# Fitting a nanobody to a head-tail connector protein

A surface that mixes greasy side chains with hydroxyls, amides and charges poses a chemical problem: a binder must cover the nonpolar parts while compensating any polar groups it shields from water. This largely helical site on a head-tail connector protein from Bacillaceae is such a surface. None of these binders was made or tested; all structures and outcomes are computed.

Target sequence: MLELAKEYLRVDGNDEDLIIRSLIDTAKQYIKSATNVDYKEDNHAYKMVVLLLTTRWYENRNLVGKNDDLDYTISSMLLQIELDGDSREVN

Starting nanobody (VHH): QVQLQESGGGLVQAGGSLRLSCAVSGITFSILLVYWYRQAPGKQRELVAIINGDGTTYYADSAKGRFTISRDNTKNTVYLQMDNLKPEDTAVYYCNALVGFGFYWGQGTQVTVSS

The predicted pose of the binder on its target:
Amino acid sequence: MLELAKEYLRVDGNDEDLIIRSLIDTAKQYIKSATNVDYKEDNHAYKMVVLLLTTRWYENRNLVGKNDDLDYTISSMLLQIELDGDSREVN
Amino acid sequence: QVQLQESGGGLVQAGGSLRLSCAVSGITFSILLVYWYRQAPGKQRELVAIINGDGTTYYADSAKGRFTISRDNTKNTVYLQMDNLKPEDTAVYYCNALVGFGFYWGQGTQVTVSS
Repeated sequence: MLELAKEYLRVDGNDEDLIIRSLIDTAKQYIKSATNVDYKEDNHAYKMVVLLLTTRWYENRNLVGKNDDLDYTISSMLLQIELDGDSREVN
Repeated sequence: QVQLQESGGGLVQAGGSLRLSCAVSGITFSILLVYWYRQAPGKQRELVAIINGDGTTYYADSAKGRFTISRDNTKNTVYLQMDNLKPEDTAVYYCNALVGFGFYWGQGTQVTVSS
């Protein structure tokens, strides 16, 4: 996940690894809170939302006072993750 | 309006300790992520420590073993405990927080470590 995010962000080297890793983990927590679904590597919709949040936060982290609300695209993907996660639950 | 207020800086002798606080106010969303940065005169701002919403912590190499980041969600406050301070730790320390989808900065607090 880290190396994929760095490729998407076009970040070279290791200097930003702590920041990018913290954003990835925060994105997983955000999605878990919104959907009650845990991250799995084979859940491509989940992976895409993690990348979208990570890159949005990384690019905007130095912008003072700017705050973008969750847009419709991310909300639709979160709903798909939630519905798909319910069908995957066995217990 | 989201506001961050750092406190706890000051002058301390080498080998001493300080505890910095970053109080977050004006929030309607959870604090998702908090960074401590520092900037010495004439140098670039550098990451010191990170804490996320579930309490997971990350440390820069310069901070490992000497600094501890923690949070108190009942007070919306993040702490940086700095032990065994060295003159190289002299800097203005800033907190930076992700709240909702926005990042917010505090004004900074000066830490000065004398030899």

Numbering is sequential along each chain, not by an antibody scheme. Each trial mutates the incumbent, the best design so far, and mutations carry forward only when they improve on it.

## p.Ile50Phe + p.Phe101Leu

Would you expect p.Ile50Phe + p.Phe101Leu to help this binder engage the target?

Prediction: No, engagement seems unaffected. In the binder's CDR2 loop, Phe50 covers target Leu18 and Ser22 as isoleucine did. In CDR3, Leu101 keeps target Tyr30 and trades Leu53 for Trp57 and Leu70. Binder Tyr58 loses its hydrogen bond to target Asp25, so gains and losses may cancel.

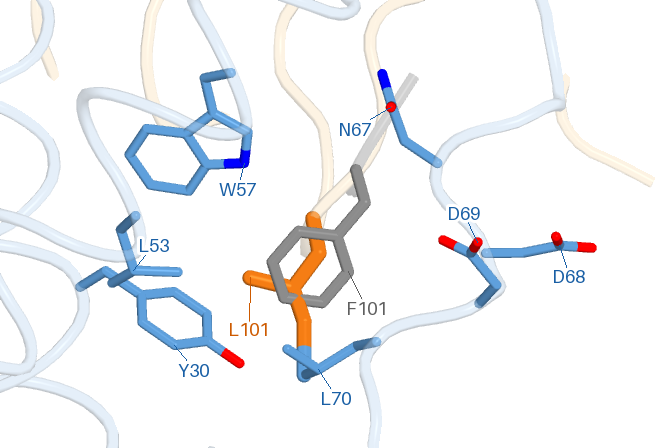
Mutation p.Phe101Leu is shown near target Tyr30, Leu53 and Trp57, with the old side chain gray, the new orange and target residues blue. Only one of the repeated predictions is pictured each time, with dashes for its possible hydrogen bonds; the text goes by what most predictions agree on, which may be fewer bonds.

## p.Tyr35His + p.Phe101Ile

If p.Tyr35His + p.Phe101Ile were made, would the binder be stronger or weaker?

Prediction: Weaker. In the incumbent, Tyr35 hydrogen-bonds to target Ser22, and Phe101 rests against target Tyr30 and Leu53. The variant cannot be placed reliably, so its contacts offer no explanation.

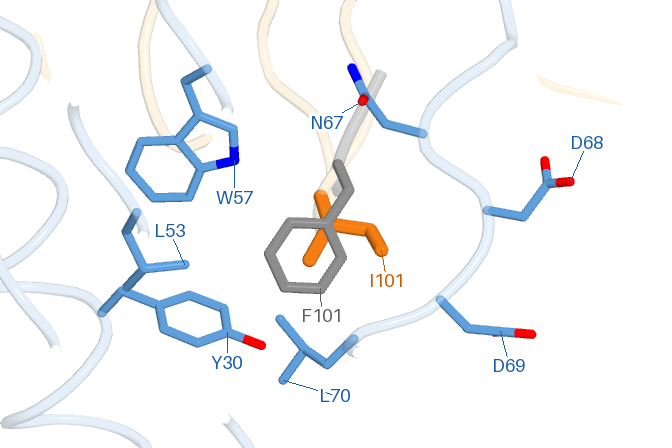
Mutation p.Phe101Ile appears with target Tyr30, Leu53 and Trp57.

## p.Ile50Thr + p.Tyr104Gly

A colleague thinks p.Ile50Thr + p.Tyr104Gly binds more poorly than the incumbent. Is that true?

Prediction: No, binding is comparable. Binder Thr50 replaces packing against target Leu18 and Ser22 with a hydrogen bond to that serine, plausibly an even exchange. Binder position 104 makes no lasting contact with either residue in place.

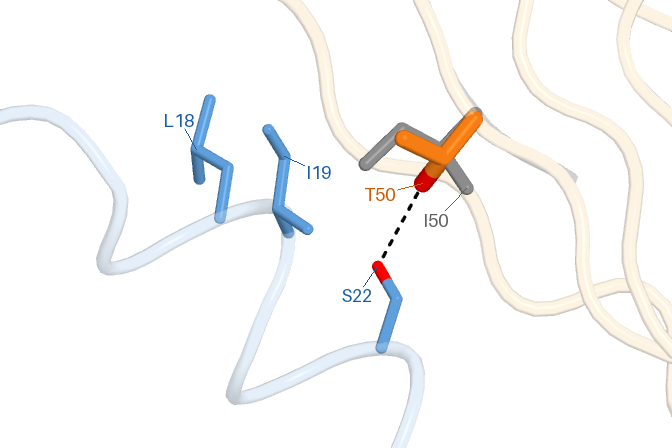
Mutation p.Ile50Thr appears with target Leu18, Ile19 and Ser22.

## p.Phe29Ser + p.Phe103His

Is p.Phe29Ser + p.Phe103His likely to harm binding?

Prediction: No, likely neutral. Binder His103 still leans on target Arg61, and a hydrogen bond to the target's Trp57 backbone may offset lost packing against that residue. Binder position 29 has no persistent contact before or after.

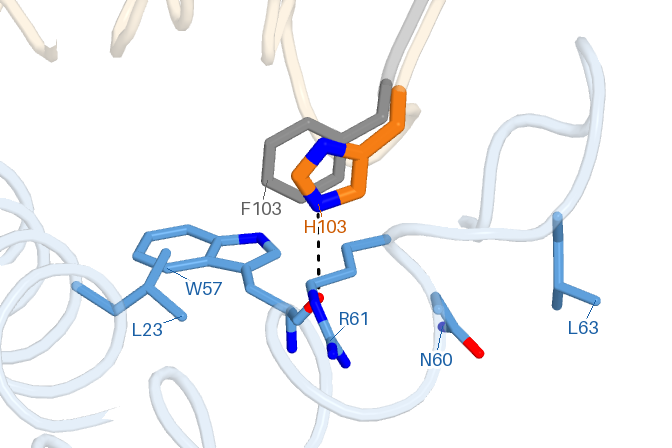
Mutation p.Phe103His appears with target Trp57 and Arg61.

## p.Leu33His + p.Phe101Val

Would you expect p.Leu33His + p.Phe101Val to help engagement?

Prediction: No, it should hinder engagement greatly. The incumbent's Leu33, in CDR1, lies against target Ser22 and Leu23. Histidine may fit poorly there, or valine may fall short of target Tyr30 and Leu53, but no dependable model of the complex confirms either idea.

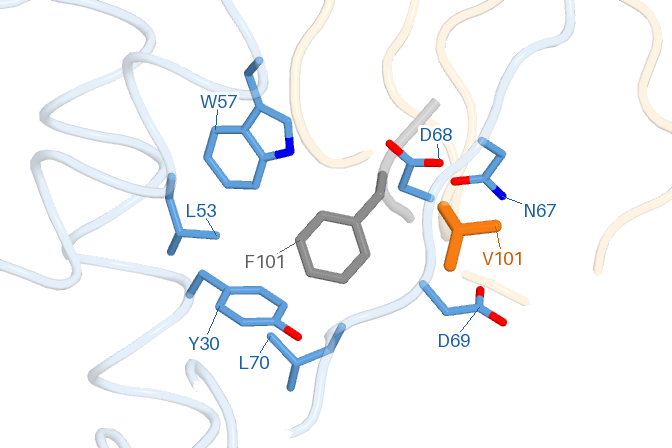
Mutation p.Phe101Val is overlaid on the incumbent's pose, near target Tyr30 and Leu53.

## p.Gly102Ser + p.Phe103Tyr

Would p.Gly102Ser + p.Phe103Tyr make a stronger or weaker binder?

Prediction: Stronger, and this becomes the incumbent. Binder Ser102 hydrogen-bonds to the backbone of target Asn67, where glycine had no steady partner. Binder Tyr103 retains packing against target Trp57 and Arg61, adds Asn60, and hydrogen-bonds to the Trp57 backbone. The added hydroxyls seem to satisfy backbone groups without sacrificing the aromatic ring, although their contributions cannot be separated. Elsewhere, binder Gly100 gains a hydrogen bond to target Trp57, while binder Tyr35 loses its bond to target Ser22.

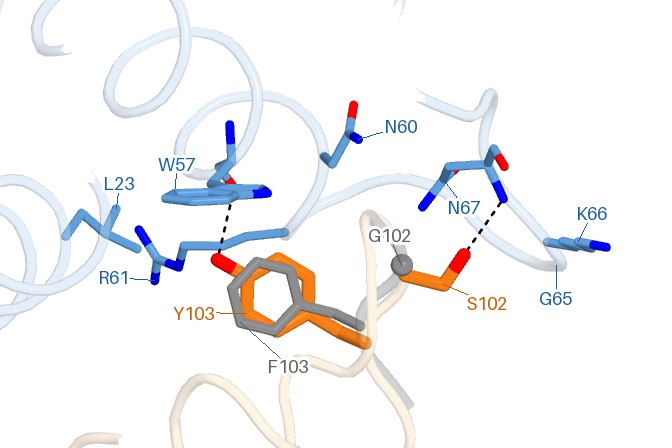
Mutations p.Gly102Ser + p.Phe103Tyr appear with target Trp57, Arg61 and Asn67.

## p.Ser102Pro + p.Tyr103Phe

Does p.Ser102Pro + p.Tyr103Phe bind more poorly than the incumbent, as a colleague suspects?

Prediction: Yes, it binds more poorly. Binder Pro102 only grazes target Gly65, while binder Phe103 still meets target Trp57 and Arg61. Both positions lose their hydrogen bonds to the target backbone, which probably outweighs contacts gained elsewhere.

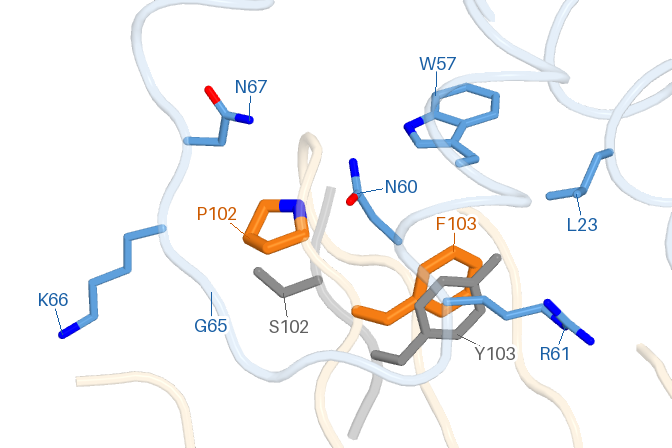
Mutations p.Ser102Pro + p.Tyr103Phe appear with target Trp57, Gly65 and Asn67.

## p.Ser102Tyr + p.Tyr103Asn

Is p.Ser102Tyr + p.Tyr103Asn likely to harm binding?

Prediction: Yes, likely very harmful. Tyrosine may crowd the target loop where serine bonded to Asn67, and asparagine has no ring to lay against target Trp57 and Arg61. This is conjecture, since the variant's placement is uncertain.

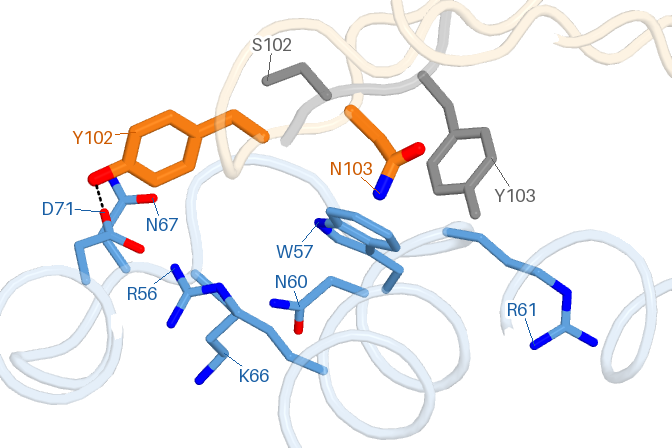
Mutations p.Ser102Tyr + p.Tyr103Asn appear with target Trp57, Arg61 and Asn67.

## p.Leu33Gln + p.Tyr58Arg

Would you expect p.Leu33Gln + p.Tyr58Arg to help engagement?

Prediction: No, it should hinder engagement severely. Binder Gln33 hydrogen-bonds to target Thr26 and the Ser22 backbone, but gives up leucine's packing against Ser22 and Leu23. Binder Arg58 turns a hydrogen bond with target Asp25 into a salt bridge, yet sits close to target Arg21. Charge repulsion, lost packing or both could be responsible.

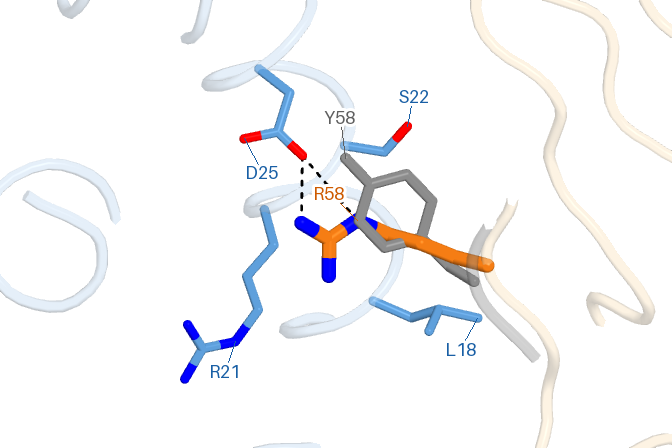
Mutation p.Tyr58Arg appears with target Arg21 and Asp25.

## p.Tyr58Phe + p.Phe101Leu

With p.Tyr58Phe + p.Phe101Leu, would you call the binder stronger or weaker?

Prediction: Much weaker. Binder Phe58 lacks the hydroxyl that bonded to target Asp25. The incumbent's Phe101 nestles among target Leu53, Arg56, Trp57 and Leu70, its backbone bonded to target Asn60; leucine reaches only Tyr30 and Trp57. Leucine was tolerated earlier alongside p.Ile50Phe, so any cost may depend on the surrounding binder residues.

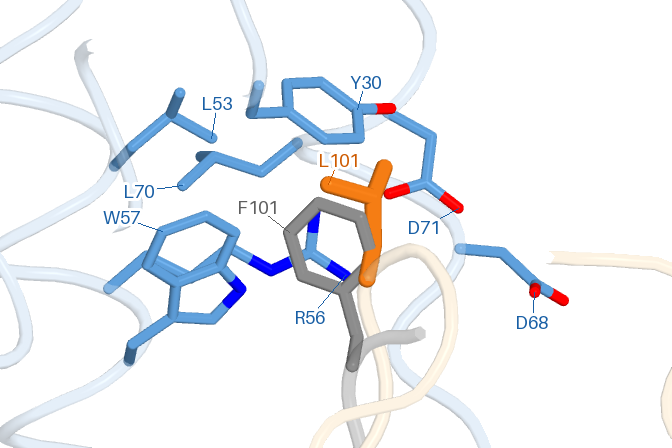
Mutation p.Phe101Leu appears with target Tyr30, Leu53 and Arg56.

## p.Gly53Arg + p.Tyr59His

A colleague expects p.Gly53Arg + p.Tyr59His to bind more poorly than the incumbent. Do you agree?

Prediction: No, binding is comparable. Binder Gly53 merely brushed target Gln29, whereas arginine hydrogen-bonds to target Ser33. That may balance a bond lost between the binder's Asp54 backbone and target Gln29. Binder position 59 only skims target Leu18 either way.

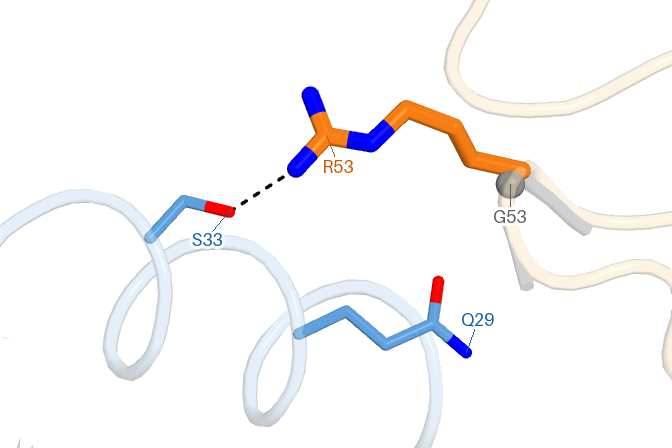
Mutation p.Gly53Arg appears with target Gln29 and Ser33.

## p.Asn52Met + p.Phe101Leu

Is p.Asn52Met + p.Phe101Leu likely to harm binding?

Prediction: Yes, likely very harmful. Binder Met52 presses a nonpolar side chain against charged target Asp25, which asparagine scarcely reached. Binder Leu101 again forfeits target Leu53, Arg56, Asn60 and Leu70. The repeated loss casts suspicion on leucine in this loop, though neither trial isolates it.

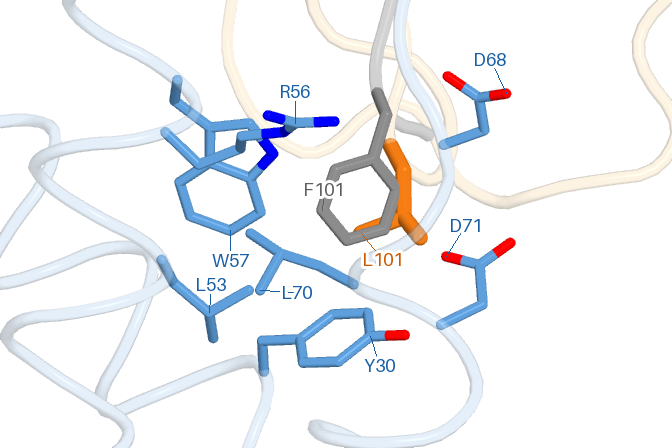
Mutation p.Phe101Leu appears with target Leu53, Trp57 and Leu70.

## p.Tyr35Val + p.Tyr103Phe

Would you expect p.Tyr35Val + p.Tyr103Phe to help engagement?

Prediction: No, it should hinder engagement. Binder Val35 hardly reaches target Ile19, which tyrosine covered. Binder Phe103 stays against target Trp57 and Arg61 and adds Leu23, but loses the hydrogen bond to the Trp57 backbone. Either loss could matter.

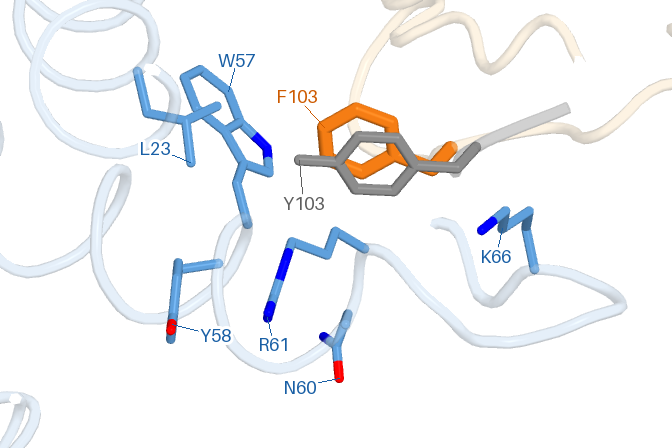
Mutation p.Tyr103Phe appears with target Leu23, Trp57 and Arg61.

## p.Phe29Glu + p.Leu33Asn

Would p.Phe29Glu + p.Leu33Asn make a stronger or weaker binder?

Prediction: Stronger, and this becomes the incumbent. Binder Asn33 exchanges packing against target Ser22, Leu23 and Thr26 for hydrogen bonds to Ser22 and Thr26. Its short amide may match these hydroxyls better than the longer glutamine did. Binder Glu29 makes glancing contact with target Lys66, where phenylalanine had no steady contact, so charge attraction may also contribute.

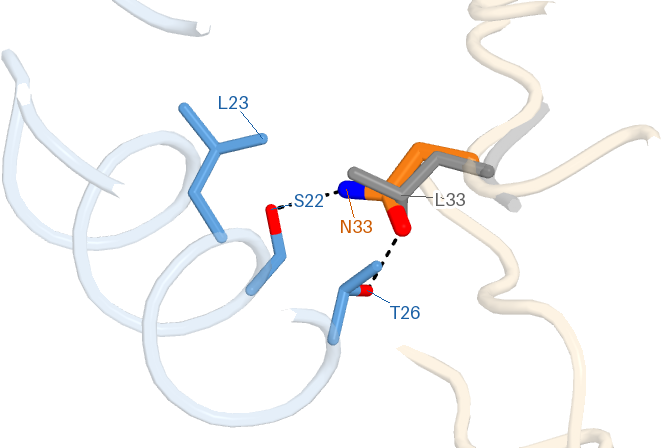
Mutation p.Leu33Asn appears with target Ser22, Leu23 and Thr26.

## p.Tyr35Met + p.Asn52His

Is it true, as a colleague thinks, that p.Tyr35Met + p.Asn52His binds more poorly than the incumbent?

Prediction: Yes, binding is poorer. Binder His52 replaces marginal contacts with packing and hydrogen bonds to target Ser22 and Gln29. However, binder Asn33 loses its own bond to that serine, and binder Met35 keeps little of tyrosine's contact with target Ile19. The new bonds may simply compete with an existing one.

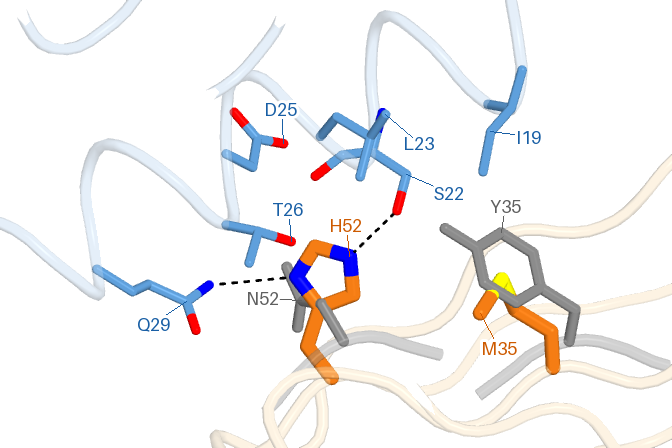
Mutations p.Tyr35Met + p.Asn52His appear with target Ile19, Ser22 and Gln29.

## p.Ser102Gly + p.Tyr103His

Is p.Ser102Gly + p.Tyr103His likely to harm binding?

Prediction: Yes, likely very harmful. Binder Gly102 drops the bond to target Asn67. Binder His103 preserves the bond to the target's Trp57 backbone and contact with Arg61, but no longer packs against Trp57 or Asn60. That bond alone apparently cannot replace what serine and tyrosine supply together.

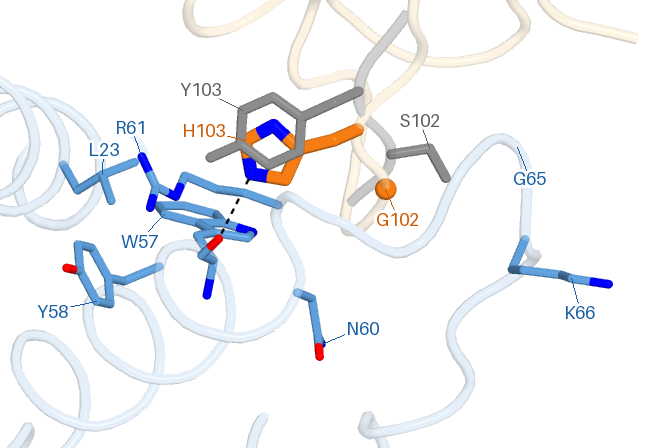
Mutations p.Ser102Gly + p.Tyr103His appear with target Trp57, Asn60 and Arg61.

## What this target wants from a binder

The best design carries p.Phe29Glu + p.Leu33Asn + p.Gly102Ser + p.Phe103Tyr. It is predicted to bind far better than the starting nanobody, with moderate confidence in the modelled interface.

Final sequence: QVQLQESGGGLVQAGGSLRLSCAVSGITESILNVYWYRQAPGKQRELVAIINGDGTTYYADSAKGRFTISRDNTKNTVYLQMDNLKPEDTAVYYCNALVGFSYYWGQGTQVTVSS

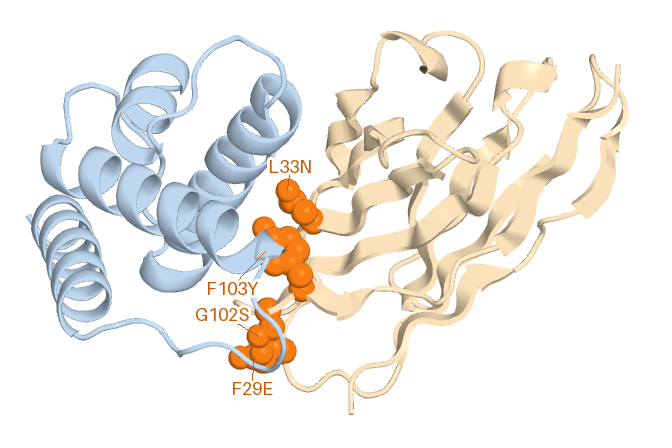
The final complex shows the target in pale blue, the binder in pale orange and the mutated side chains as orange spheres.

In CDR3, the predictions favor a large aromatic Phe101 among target Tyr30, Leu53, Arg56, Trp57 and Leu70. Beside it, they favor a small, polar Ser102 bonding to the target's Asn67 backbone, and Tyr103 offering both ring and hydroxyl to target Trp57.

Elsewhere, they favor a short amide at binder position 33 for target Ser22 and Thr26, and binder Tyr58 for target Asp25. Binder Tyr35, Leu47 and Ile50 cover the target's Leu18 and Ile19 patch, while binder Asp54 bonds to target Gln29. Binder positions 29, 50, 53, 59 and 104 appear more tolerant.

Because mutations came in pairs, the cautions are inferences: avoid shrinking the binder's aromatics at 35, 101 and 103, removing its hydroxyls at 58, 102 and 103, enlarging its residue 52, or placing positive charge beside target Arg21.